# Editing a minibinder against a PadR family regulator

The target is a bacterial PadR family transcriptional regulator.

Target sequence: MAAVESDRLYGTLNLLVLQTLEQGRRHGLAILREIEAAATSLKIEEGALYPALHRLERDGCLEGEWGLSESRRRAKFYRLTDRGRQRLRGEVESWVDHTRAVAAVLGLELELAAGVSA

Starting binder sequence: SEEETEEERYERKLRQRRELMFHLLVLVAIGRLSKEEAKAEMRRVFRQAGIDDEDFEKILKEFIRELEEANQ

All structures and effects on binding are computed, and none has been tested by experiment.

## Arg17→Leu/Leu20→Asp/Arg32→Gln

In the starting design, the first baseline, binder Arg17 touches target Leu106, Leu20 sits against target Ala103, Leu106 and Leu110, and loop residue Arg32 meets target Val92. The candidate is predicted to perform far worse than the baseline. No reliable complex emerges, plausibly because aspartate puts a charge into a hydrophobic patch.

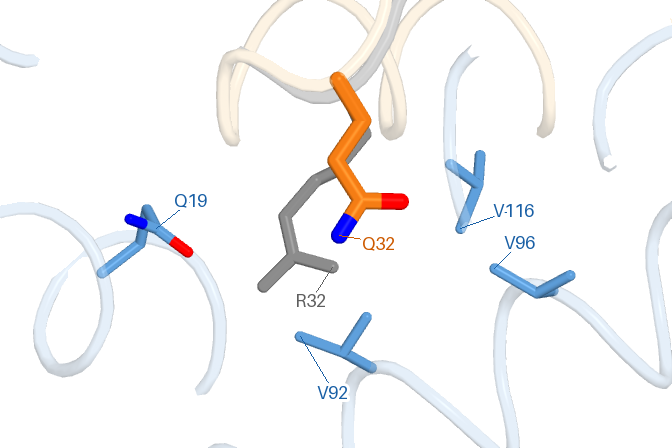
Arg32→Gln overlaid on the baseline pose, with the old side chain gray, the new one orange, and target Gln19, Val92 and Val96 blue. These views use one predicted model apiece and draw its polar contacts as dashes; the text follows the consensus of the predictions, so the two can differ.

## Leu20→Phe/Val28→Trp/Ile30→Tyr

Aromatic rings replace three residues of the binder's first helix: Leu20, on the target's Leu106 patch; Val28, which lacks a steady partner; and Ile30, against target Leu15 and Gln19. One would expect far weaker binding than the baseline's. The binder has no convincing placement, suggesting that at least one ring is too bulky.

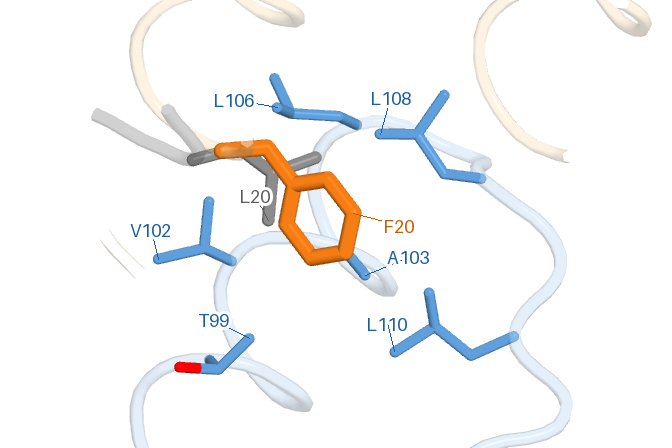
Leu20→Phe with target Ala103, Leu106 and Leu110.

## Gln16→Met/Arg32→His

Binder Gln16, in the first helix, rests on target Leu106, and Arg32 on target Val92. In the model, this candidate binds less strongly than the baseline. Yet Met16 adds target Val102 and Val105, and His32 adds target Val96, so the contacts do not explain the decline.

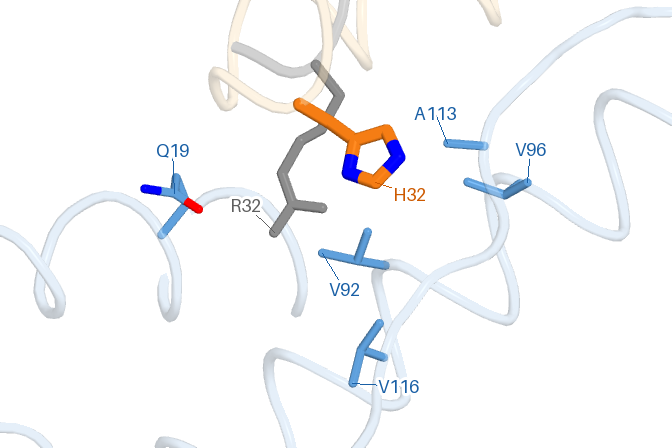
Arg32→His with target Gln19, Val92 and Val96.

## Leu20→Arg/Leu27→Arg

Arginine replaces two first-helix leucines: Leu20, beside target Ala103, Leu106 and Leu110, and Leu27, against target Trp95. The target is predicted to associate far less readily with this candidate than with the baseline. The pose becomes uncertain, probably because long, charged side chains are costly to bury against nonpolar surfaces.

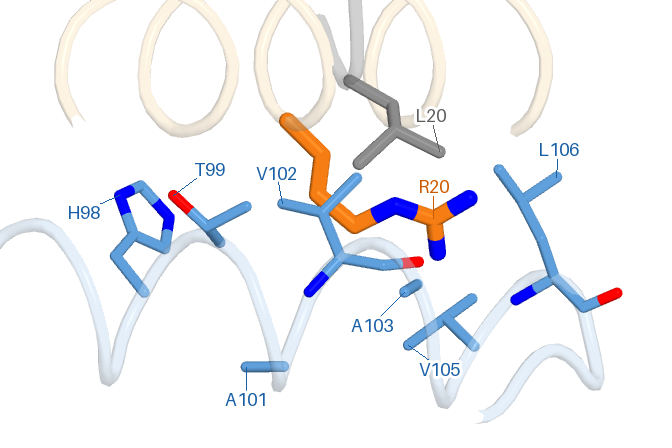
Leu20→Arg overlaid on the baseline pose, with target Thr99, Val102 and Leu106.

## Ala29→Arg/Ile30→His/Gln72→Lys

Binder Ala29 meets target Ala39, Ile30 meets target Leu15 and Gln19, and terminal Gln72 grazes target Lys43 and Glu45. Computed performance falls far below the baseline's. No dependable pose is found. Crowding at binder positions 29 and 30 is a possible cause.

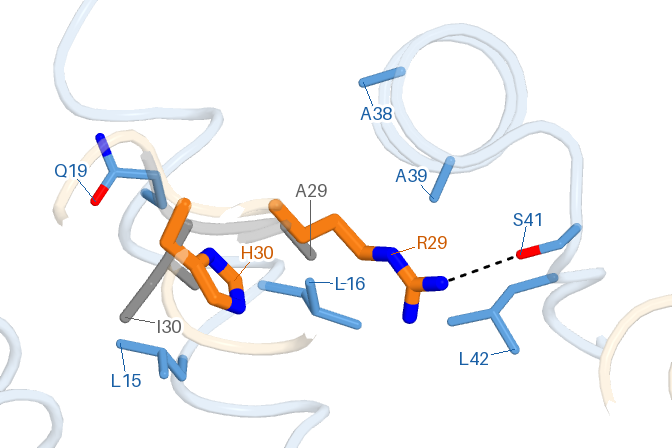
Ala29→Arg/Ile30→His with target Leu15, Gln19 and Ala39.

## Ile30→Phe/Val45→Met/Asn71→His

Binder Ile30 lies against target Leu15 and Gln19, second-helix Val45 against target Leu108, and tail residue Asn71 against target Leu9 and Lys43. This candidate is expected to bind far more weakly than the baseline. Its placement is unresolved, as with both earlier candidates carrying a ring at position 30, which hints at limited room there.

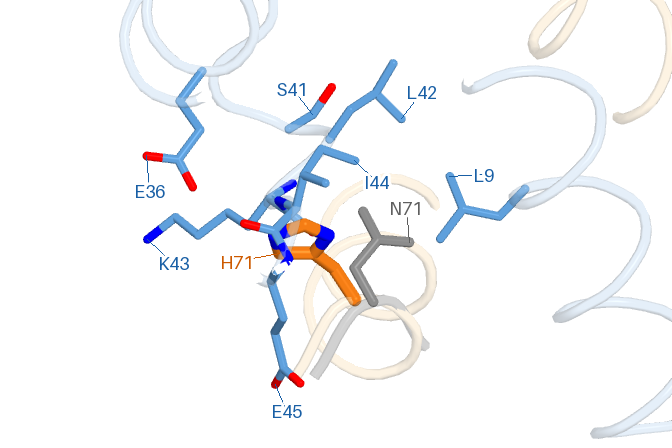
Asn71→His overlaid on the baseline pose, with target Leu9, Lys43 and Glu45.

## Leu20→Trp/His23→Trp/Ala29→Trp

Binder His23, in the first helix, hydrogen-bonds to target His98, Thr99 and the Trp95 backbone. It becomes tryptophan, as do Leu20, on the target's Leu106 patch, and Ala29, facing target Ala39. Modeled binding is far weaker than the baseline's. No credible complex forms. Tryptophan probably overfills these sites and cannot reproduce histidine's bonding geometry.

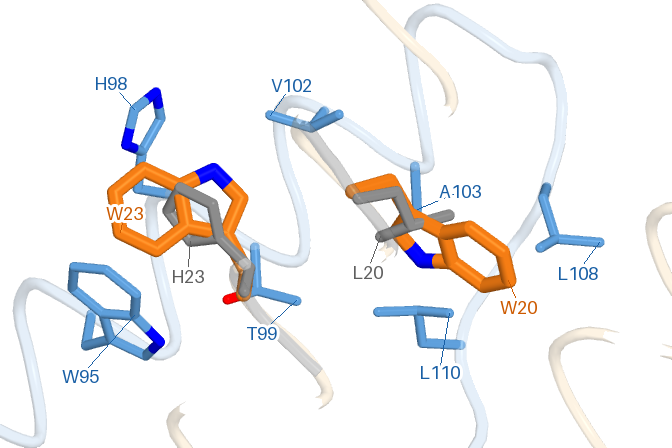
Leu20→Trp/His23→Trp overlaid on the baseline pose, with target Trp95, His98, Thr99 and Ala103.

## Arg17→Met/Leu20→Lys

Binder Arg17 and Leu20 share target Leu106, and Leu20 also reaches target Ala103 and Leu110. Predicted association is far less favorable than for the baseline. The pose is again unreliable. Charged and aromatic replacements for Leu20 have all accompanied large losses, suggesting a need for a moderate, aliphatic side chain, although none is tested alone.

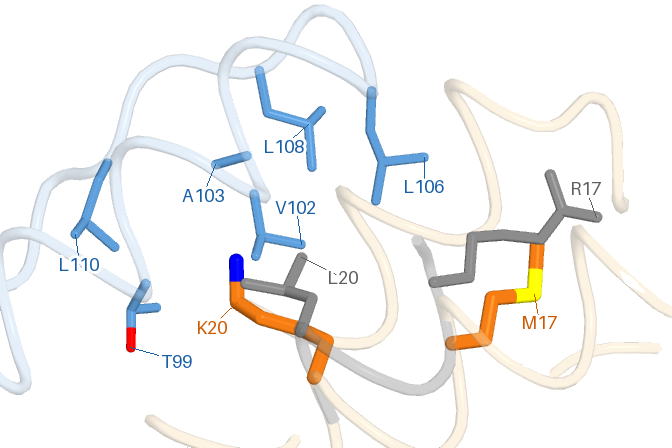
Arg17→Met/Leu20→Lys with target Ala103, Leu106 and Leu110.

## Lys13→Arg/Gln16→Leu/Ile30→Thr

Along the binder's first helix, Lys13 only brushes target Leu106, Gln16 rests on it, and Ile30 touches target Leu15 and Gln19. The candidate is predicted to outperform the baseline, and all three edits carry forward.

Arg13 hydrogen-bonds to the backbone of target Leu106, while Leu16 spreads across target Val102, Val105 and Leu106, a good match for its hydrocarbon side chain. Thr30, branched like isoleucine but smaller and more polar, keeps the same partners. Elsewhere, binder Arg32 gains a salt bridge to target Glu22 and a hydrogen bond to the target's Val116 backbone, though binder His23 loses its bond to target His98. Broader packing and new polar links may both contribute.

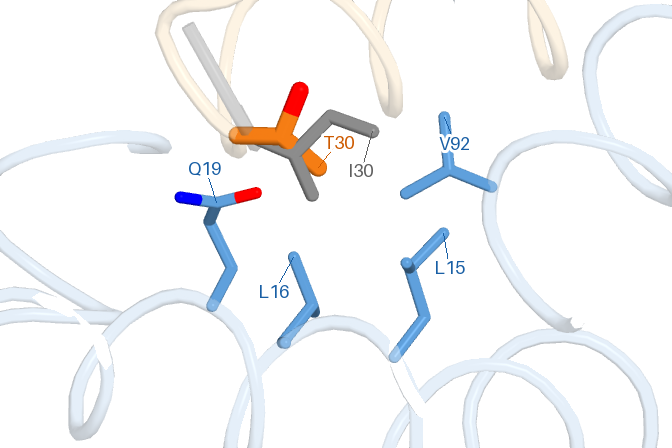
Ile30→Thr with target Leu15, Leu16 and Gln19.

## Arg18→Tyr/Asn71→Trp

In the new baseline, first-helix Arg18 touches target Met1, and Asn71 skims target Lys43 and Glu45. One would expect this candidate to bind about as tightly as the baseline, which is retained. Trp71 settles against target Leu9, Thr12, Leu42 and Ile44, but Tyr18 has no steady partner. The added packing may be offset by lost polar links, from binder Arg32 to target Val116 and binder Arg44 to target Glu111.

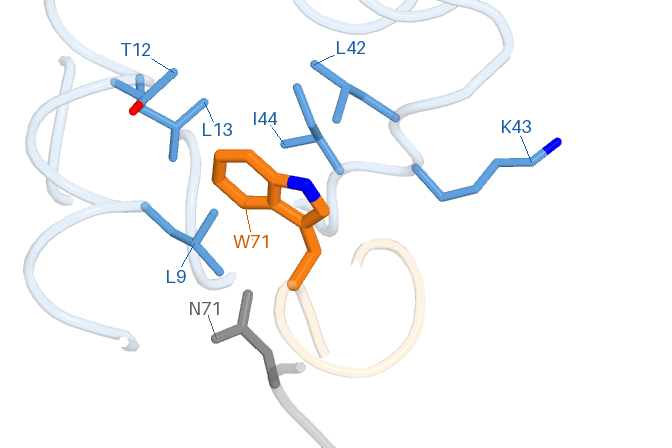
Asn71→Trp with target Leu9, Thr12, Leu42 and Ile44, the baseline binder overlaid on the new pose.

## Leu16→Val/Ala70→Trp

Binder Leu16 covers target Val102, Val105 and Leu106, while third-helix Ala70 scarcely reaches target Val4. In the model, the candidate binds less strongly than the baseline. Val16 keeps the same partners and Trp70 finds target Met1, Ser41 and Lys43, but binder Arg13 and Arg32 lose their bonds to the target backbone. Valine's shorter reach and lower helix propensity may contribute.

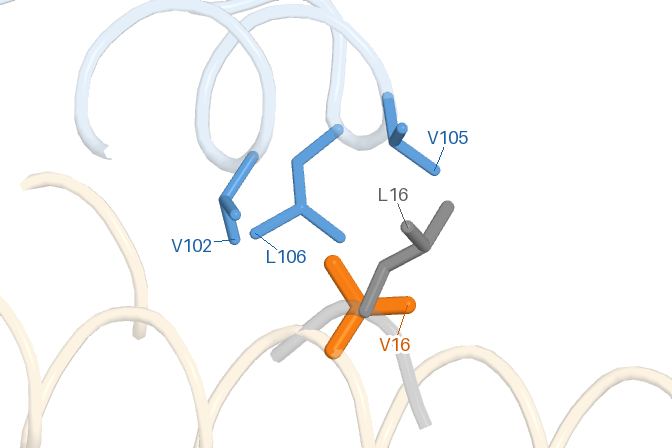
Leu16→Val with target Val102, Val105 and Leu106.

## Arg32→Gln/Arg44→Asn/Asn71→Tyr

Binder Arg32 pairs with target Glu22, hydrogen-bonds to target Gln19 and the Val116 backbone, and touches target Val92. Second-helix Arg44 pairs with target Glu111, while Asn71 skims target Lys43 and Glu45. The target is predicted to associate far less readily with this candidate than with the baseline.

Gln32 retains only target Val92, Asn44 hardly reaches target Glu111, and Tyr71 lies against target Leu9 and Lys43. Removing two salt bridges to the target's glutamates probably costs more than the ring returns.

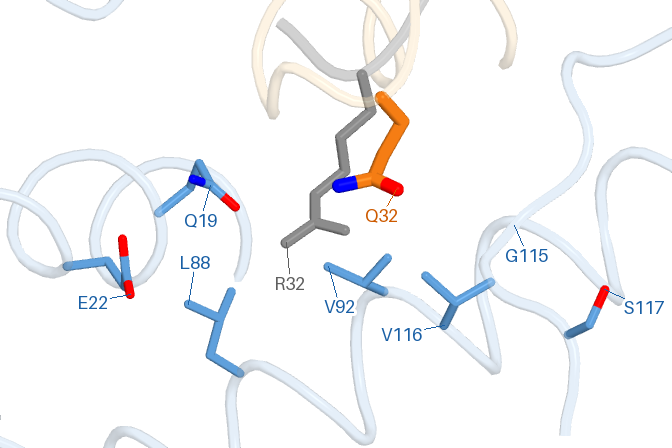
Arg32→Gln with target Gln19, Glu22, Val92 and Val116.

## His23→Asn/Arg32→Phe/Glu41→Asn

Binder His23 nestles among target Trp95, His98 and Thr99, and Arg32 links target Gln19, Glu22 and Val116. Second-helix Glu41 bonds to the backbone of target Glu111, close to its like charge. The candidate's predicted performance is worse than the baseline's.

Asn23 loses contact with target His98 and the hydrogen bond to target Thr99. Phe32 touches target Val92 and Val96 but makes no polar links. Asn41 keeps the backbone bond without the repulsion, apparently too little compensation.

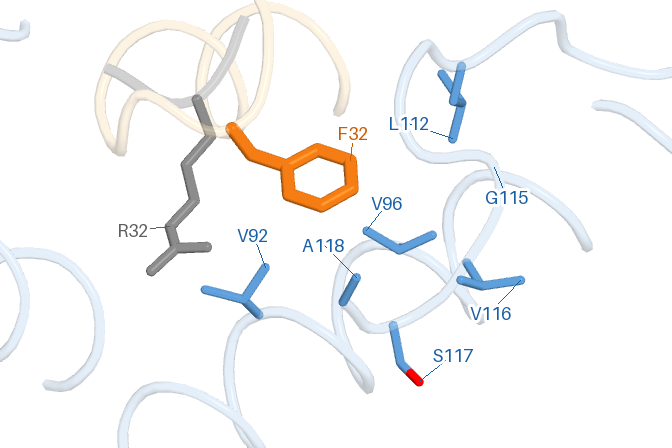
Arg32→Phe with target Val92, Val96 and Val116.

## Thr30→Tyr/Ala70→Phe

Binder Thr30 sits against target Leu15 and Gln19, and Ala70 grazes target Val4. One would expect far weaker binding than the baseline's. No trustworthy pose results, again consistent with too little space for a ring at position 30.

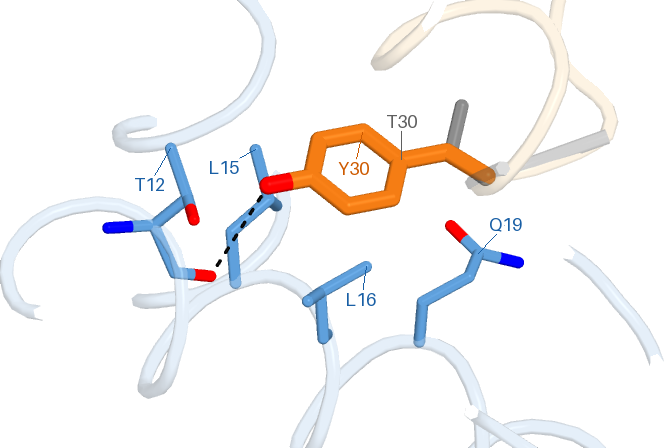
Thr30→Tyr with target Thr12, Leu15, Leu16 and Gln19.

## Arg17→Lys/Arg44→Ala/Glu68→Phe

Binder Arg17 touches target Leu106, Arg44 pairs with target Glu111, and third-helix Glu68 rests on target Ser41. Computed binding is weaker than the baseline's. Lys17 preserves its contact, but Ala44 loses hold of the target and Phe68 only brushes target Thr40 and Ser41. The lost salt bridge and a poorly buried ring are plausible causes.

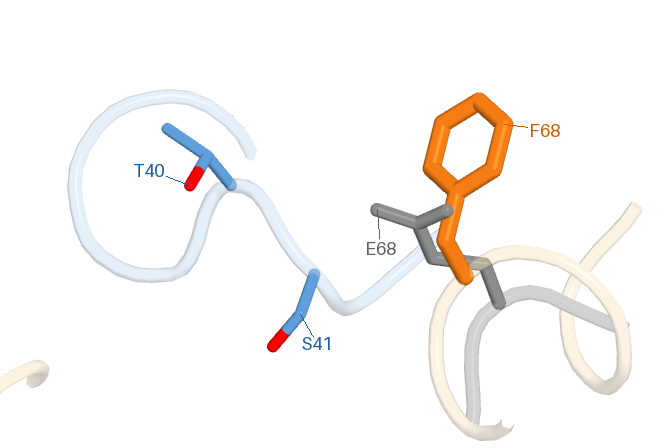
Glu68→Phe with target Thr40 and Ser41.

## Glu41→Tyr/Asn71→Lys

Binder Glu41 bonds to the backbone of target Glu111 despite their shared negative charge, and Asn71 lightly touches target Lys43 and Glu45. The candidate is predicted to associate with the target more readily than the baseline does, and both edits are kept.

Tyr41 preserves the backbone bond, removes the like charge and lies against target Leu108 and Leu110. Lys71 makes fuller contact with target Lys43 and Glu45, and binder Leu27 gains target Thr99 and Leu112. Better packing and reduced repulsion probably outweigh the losses, which include binder Arg13's hydrogen bond.

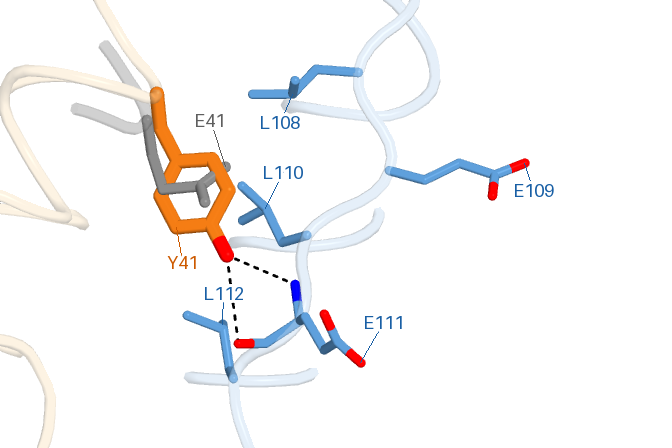
Glu41→Tyr with target Leu108, Leu110 and Glu111.

## Lys13→Arg/Gln16→Leu/Ile30→Thr/Glu41→Tyr/Asn71→Lys

The best design combines these five edits. Its interface is confidently modeled, and it is predicted to bind far better than the starting design.

Final binder sequence: SEEETEEERYERRLRLRRELMFHLLVLVATGRLSKEEAKAYMRRVFRQAGIDDEDFEKILKEFIRELEEAKQ

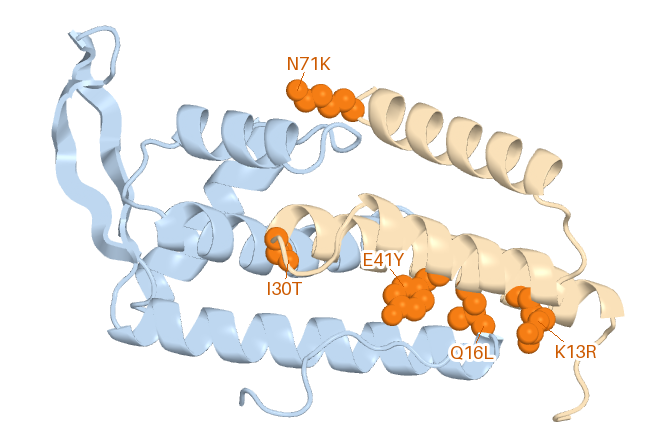
The final complex, with the target pale blue, the binder pale orange and the edited side chains as orange spheres.

## What this target wants from a binder

The predictions favor a largely hydrophobic first helix laid along the target from Trp95 to Leu106. Binder Leu16 and Leu20 cover the aliphatic end, Phe22, Val26 and Leu27 gather around target Trp95, and His23 supplies hydrogen bonds. Alongside, binder Glu19 pairs with target Arg8, and Arg32 bonds to target Gln19. The models also favor compact residues at binder positions 29 and 30, an uncharged residue at 41 that both packs and hydrogen-bonds, and retention of Arg44. Binder Ile64, Leu67, Glu68 and Lys71 line the target loop around Ser41.

Because the edits come in groups, individual preferences remain inferences. The predictions argue against charges or rings at binder position 20, rings at 30, and trading the polar bonds of His23 or Arg32 for extra nonpolar contact.